Mutating a minibinder against a NIPSNAP domain protein

The target is a NIPSNAP domain-containing protein from Pseudomonadota bacteria.

Target sequence: MYVHATLELSYSGVPQFLAIAPRVKALVEAKGVKMVQGLLFTTGRLNTVVHIWKVRDMNHWHDTISSLQTHPDFPEIWAALSASVVDEKLAFAMAAPHFPDA

The starting design is an 84-residue minibinder: SEAAALIERAIEYAEREHGFSFGSESDRERLERELLALSDEERREAIERFRRGPGFSLFSPPPESYEEAAAYNVMNAYSIMRQR

The site combines the target's helical surface from Met58 to Leu81 with strand and loop residues including Met1, Glu88, Phe92 and Met94. The binder meets it with its third and fourth helices and the loop between them. All structures and binding outcomes here are computed, not measured. Each candidate is made from the best design so far and compared with it, and mutated residues are always the binder's.

In the binder's loop, Pro54 touches the target's Ile65, Ser66 and Gln69, while Phe56 lies against its Met58, Trp61, His62 and Phe92. Do arginine in place of Pro54 and methionine in place of Phe56 compromise predicted binding?

Result: No, they improve it, and both carry forward. Arg54 makes a backbone hydrogen bond with target Ser66. Met56 retains a backbone hydrogen bond with target Trp61 but no longer packs against that residue. This candidate cannot separate the two effects.

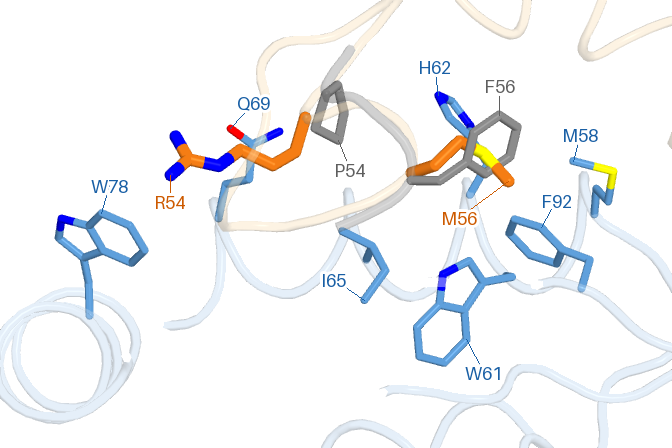
Arg54 and Met56 near target Met58, Trp61, Gln69 and Phe92, with old side chains gray, new ones orange and target residues blue. In every panel, a dashed line is a polar contact in that particular model; the text counts only contacts that most of the models share.

Ser79, in the fourth helix, touches only target Met1. Would you keep phenylalanine in place of Ser79, or drop it?

Result: Keep it; predicted binding improves greatly, and this becomes the best design so far. The ring reaches target Met1, Met58, Phe92 and Met94, probably covering a hydrophobic patch that serine is too small and polar to fill.

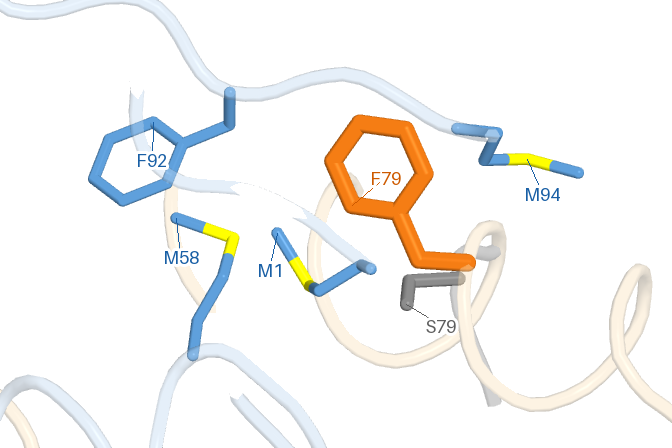
Phenylalanine replacing Ser79 beside target Met1, Met58, Phe92 and Met94.

Phe50 in the third helix and Tyr72 in the fourth both rest on target Met58. Do leucine in place of Phe50 and aspartate in place of Tyr72 weaken the modelled interaction?

Result: Yes, severely, so both are dropped. Leu50 leaves that methionine and only grazes target Asn59 and His62, while Asp72 sets a charge against it. Losing aromatic cover is a plausible cause, though either mutation could be responsible.

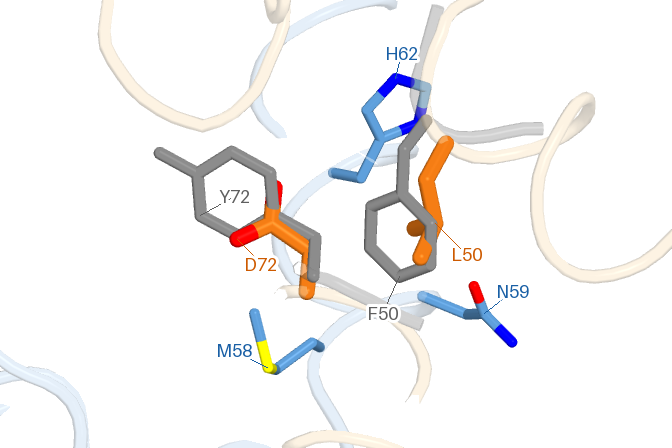
Leu50 and Asp72 with target Met58, Asn59 and His62.

Asn76, in the fourth helix, touches target Met58 and hydrogen bonds to its backbone. Is leucine in place of Asn76 an upgrade for predicted binding?

Result: No, it is a steep downgrade and is discarded. The binder has no reliably predicted placement. Leucine is similar in size but its side chain cannot hydrogen bond, so it may leave the target's backbone without a partner.

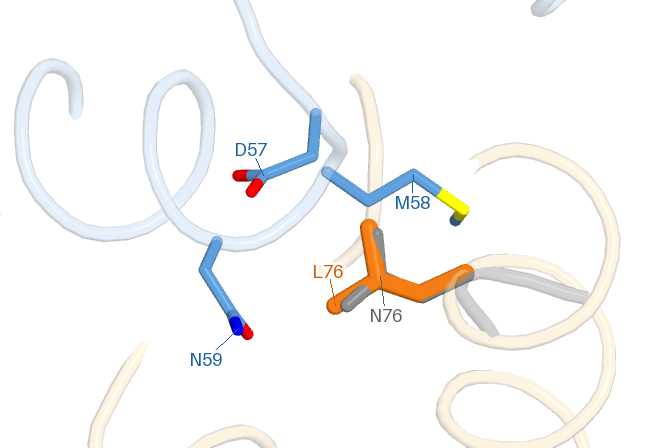
The Leu76 variant laid onto the earlier pose, near target Asp57, Met58 and Asn59.

The loop's Leu58 contacts target Ile65 and Phe74, and Gln83 in the fourth helix brushes target Met1 and Arg56. Do serine in place of Leu58 and asparagine in place of Gln83 compromise predicted binding?

Result: Yes, badly, and neither is kept. The modelled complex becomes uncertain. Losing leucine's hydrophobic contact seems the likelier cause, but the mutations are not tested apart.

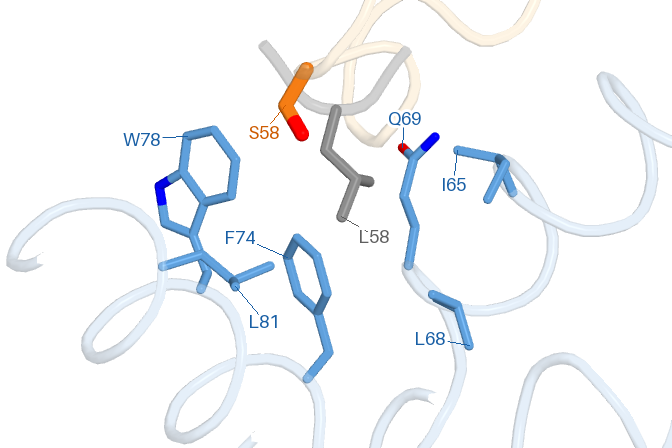
Serine replacing Leu58 near target Ile65, Phe74 and Trp78.

Would you keep tryptophan in place of Asn76, the residue that hydrogen bonds to the backbone of target Met58?

Result: Drop it; predicted binding suffers greatly, with no dependable binding geometry. The bulky ring probably cannot reproduce asparagine's hydrogen bond and may also crowd the interface.

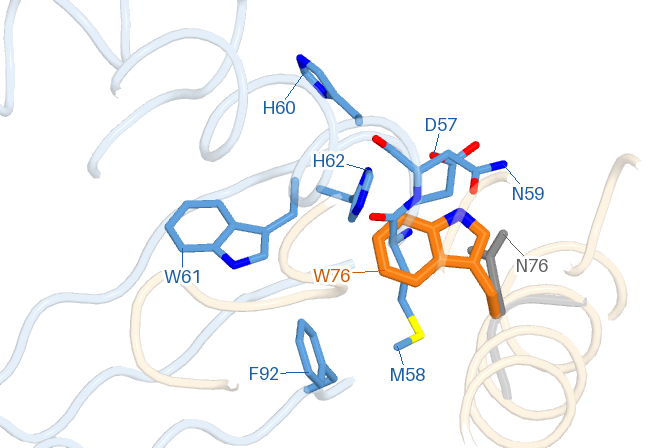
The Trp76 variant laid onto the earlier pose, near target Met58, Asn59 and Trp61.

With Leu58 against target Ile65 and Phe74, and Gln83 just reaching target Met1 and Arg56, do threonine in place of Leu58 and isoleucine in place of Gln83 weaken the modelled interaction?

Result: Yes, sharply, and both are discarded. How the binder sits is again unclear. Both candidates with a small polar residue at binder position 58 fare poorly, suggesting a need for hydrophobic bulk, although each also changes Gln83.

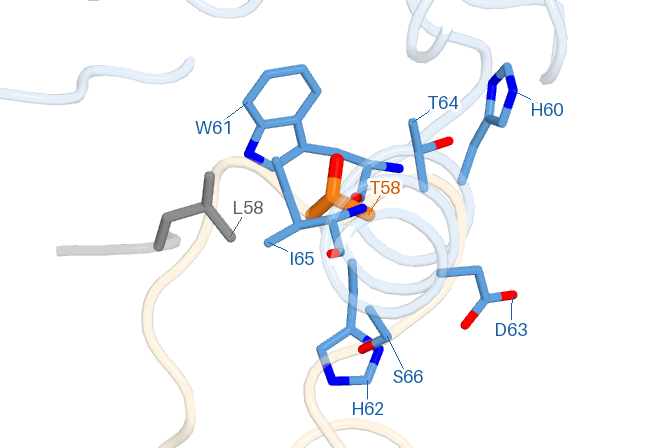
The Thr58 variant laid onto the earlier pose, near target Trp61, His62 and Ile65.

Arg52, in the loop, has a backbone hydrogen bond with target His62, and Leu58 touches target Ile65 and Phe74. Is glutamine in place of Arg52, with methionine in place of Leu58, an upgrade?

Result: No, it is a sideways move in predicted binding and is not adopted. Gln52 preserves the backbone bond. The binder's new methionine meets target Phe74, Trp78 and Leu81, so another sizeable hydrophobic side chain appears to serve here.

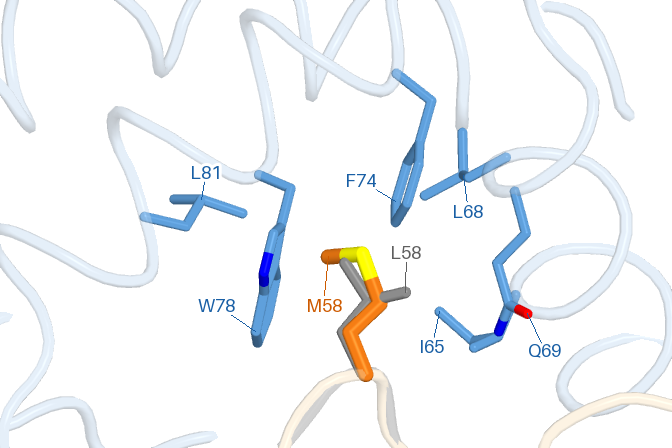
Methionine replacing Leu58 near target Phe74, Trp78 and Leu81.

Gly23 sits in a loop with no lasting target contact. Does alanine in place of Gly23 compromise predicted binding?

Result: No, it roughly matches the best design so far, which stays unchanged. Alanine makes no lasting contact either, which probably explains the indifference.

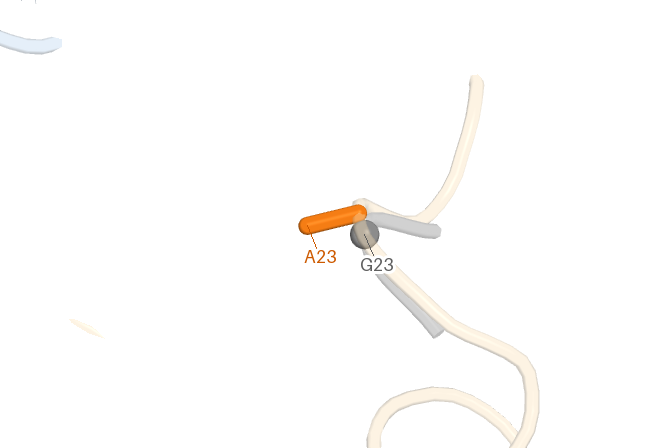
Alanine replacing Gly23, with no target residue close enough to draw.

Met56 touches target Met58, His62 and Phe92 and has a backbone hydrogen bond with target Trp61. Would you keep phenylalanine in place of Met56, restoring the starting residue?

Result: Drop it; predicted binding suffers greatly. The ring retains those contacts and adds packing with target Trp61, so the contacts do not explain the loss. Flexible methionine may simply fit better, and it probably contributed to the first candidate's gain.

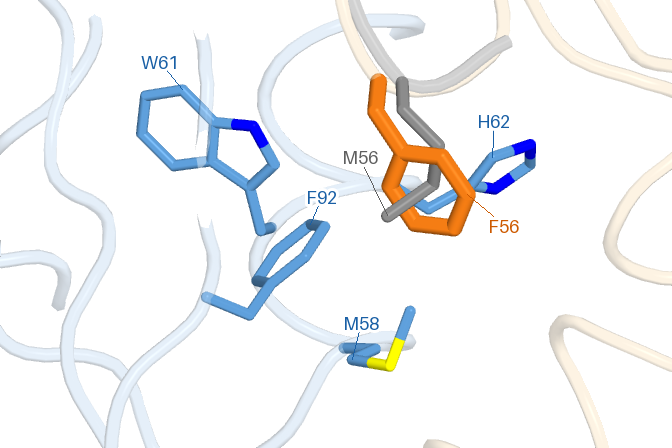
Phenylalanine replacing Met56 among target Met58, Trp61, His62 and Phe92.

Phe50 rests on target Met58, and Arg82 in the fourth helix on target Met94. Do methionine in place of Phe50 and leucine in place of Arg82 weaken the modelled interaction?

Result: Yes, they weaken it and are dropped. Leu82 still touches target Met94, but Met50, like the earlier leucine, loses target Met58 and only skims Asn59 and His62. This hints that the ring matters, though neither Phe50 mutation is tested alone.

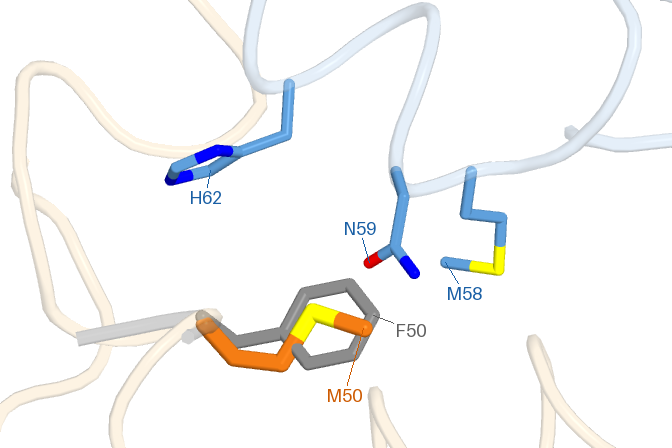
Methionine replacing Phe50 near target Met58, Asn59 and His62.

Arg49, in the third helix, touches target Asn59 and forms a salt bridge with target Asp63, while Phe79 covers the patch around target Phe92. Is serine in place of Arg49, with glutamine in place of Phe79, an upgrade?

Result: No, it is a large predicted downgrade, with no trustworthy model of the complex, and is discarded. It removes both a positive charge and a hydrophobic ring, and either loss could be responsible.

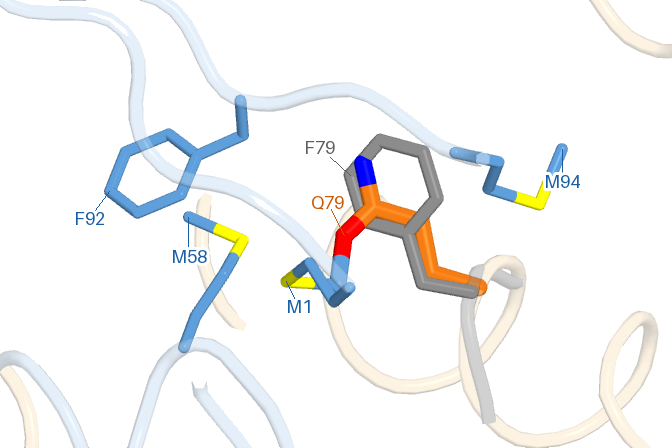
Glutamine replacing Phe79 near target Met1, Met58, Phe92 and Met94.

Phe79 contacts target Met1, Met58, Phe92 and Met94. Does tyrosine in place of Phe79 compromise predicted binding?

Result: No, it about matches it, and phenylalanine stays. Tyrosine touches the same residues, suggesting that the ring does the work and the hydroxyl is tolerated.

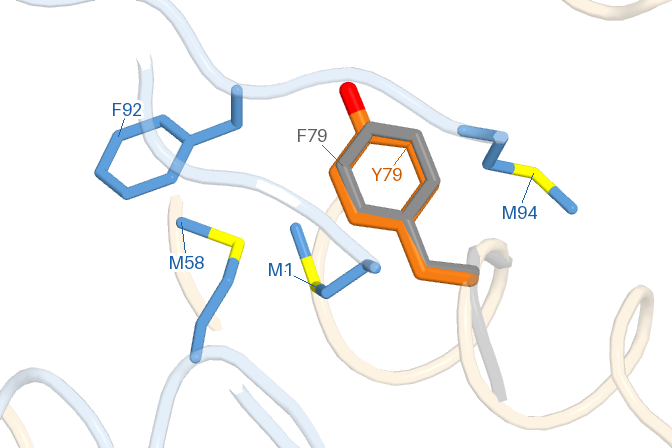
Tyrosine replacing Phe79 against target Met1, Met58, Phe92 and Met94.

Arg54 hydrogen bonds with target Ser66 and Gln69, and Gln83 lightly touches target Met1 and Arg56. Would you keep valine in place of Arg54 and glutamate in place of Gln83?

Result: Either way; predicted binding hardly shifts, and they are not carried forward. Val54 lies against target Ile65, Ser66 and Gln69 and makes a backbone hydrogen bond with target His62, perhaps offsetting arginine's lost bonds. Glu83 only brushes target Met1.

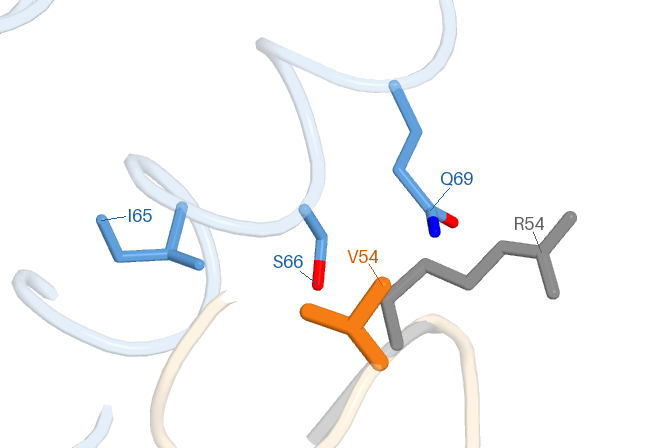
Valine replacing Arg54 beside target Ile65, Ser66 and Gln69.

Gly23 has no stable target contact, while Arg54 bonds with target Ser66 and Gln69. Do alanine in place of Gly23 and proline in place of Arg54 weaken the modelled interaction?

Result: No, it tightens, and both carry forward. Pro54 nestles against target His62, Ile65, Ser66 and Gln69, with a backbone hydrogen bond to His62. Since Ala23 alone changed little and still makes no lasting contact, proline is the likely contributor, perhaps by stiffening the loop. The first candidate's gain then probably came from Met56.

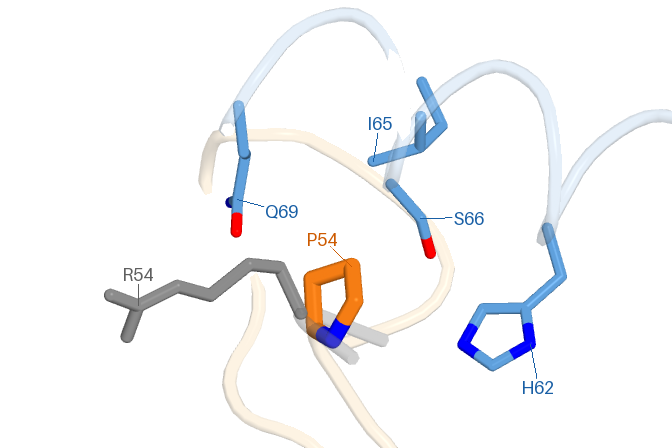
Proline replacing Arg54 against target His62, Ile65, Ser66 and Gln69.

Arg49 touches target Asn59 and pairs with the negative charge of target Asp63. Is phenylalanine in place of Arg49 an upgrade for predicted binding?

Result: No, it is a major downgrade and is dropped. The ring contacts target Asn59, His62 and Asp63 but cannot form a salt bridge. Binder Tyr72 and Gln83 also lose contacts. Packing apparently cannot replace the charge pair.

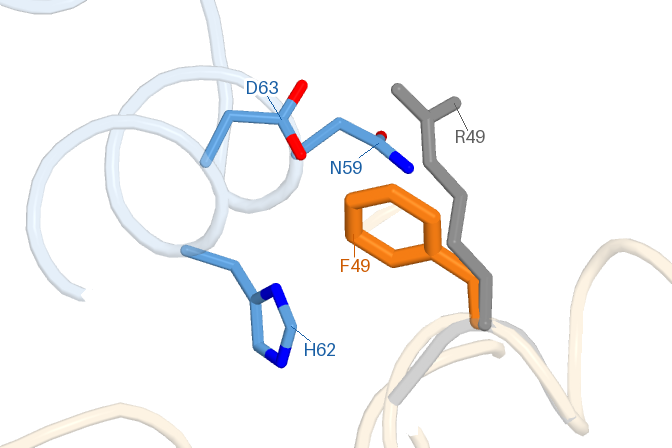
Phenylalanine replacing Arg49 near target Asn59, His62 and Asp63.

Does histidine in place of Arg49, the salt-bridge partner of target Asp63 and neighbor of target Asn59, compromise predicted binding?

Result: Yes, greatly, so arginine stays. Histidine hydrogen bonds to target Asp63 but loses target Asn59. Shorter and mostly uncharged at neutral pH, it probably lacks the reach and charge this spot favors.

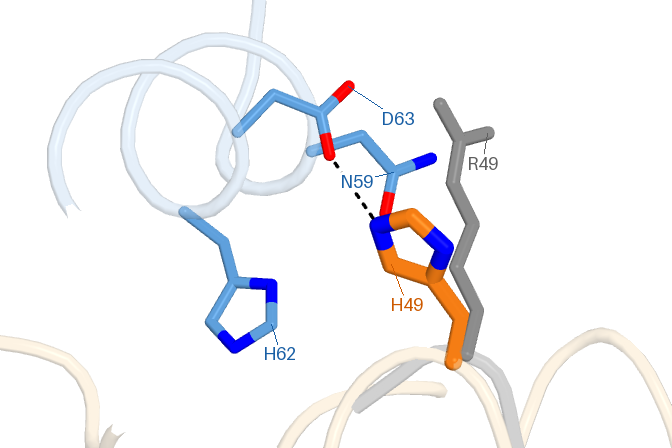
Histidine replacing Arg49 near target Asn59, His62 and Asp63.

The best design overall has alanine in place of Gly23, methionine in place of Phe56 and phenylalanine in place of Ser79, with the original Pro54 restored. Its interface is confidently modelled, and its predicted binding is far better than the starting design's.

Final sequence: SEAAALIERAIEYAEREHGFSFASESDRERLERELLALSDEERREAIERFRRGPGMSLFSPPPESYEEAAAYNVMNAYFIMRQR

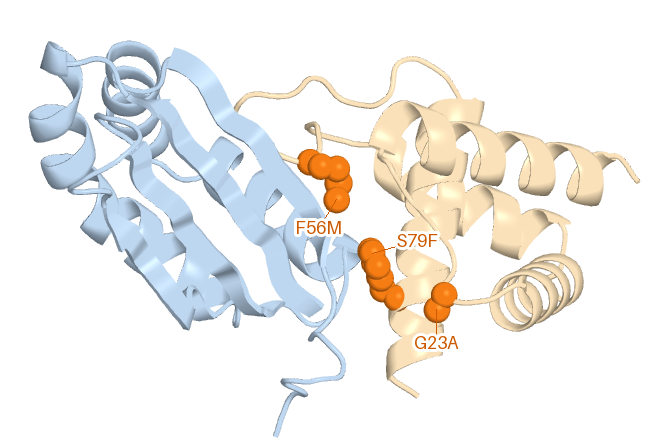
The final complex, target pale blue and binder pale orange, with side chains that differ from the start as orange spheres.

For this target, the predictions favor hydrophobic cover around its Met58, supported by specific polar contacts. Binder position 79 does best with phenylalanine or tyrosine against target Met1, Met58, Phe92 and Met94. Position 56 prefers methionine to phenylalanine, position 76 asparagine for the backbone of target Met58, and position 49 arginine for target Asp63. Evidence from paired mutations also favors proline at binder position 54, leucine or methionine at 58 facing target Phe74, and aromatic rings at 50 and 72. Binder Ser57 bonds to target Glu88, and Phe59 lies against target Trp78, Leu81 and Val85, but neither is varied.

The predictions argue against uncharged residues at binder position 49, hydrophobic replacements at 76, and small polar side chains at 58 or 79.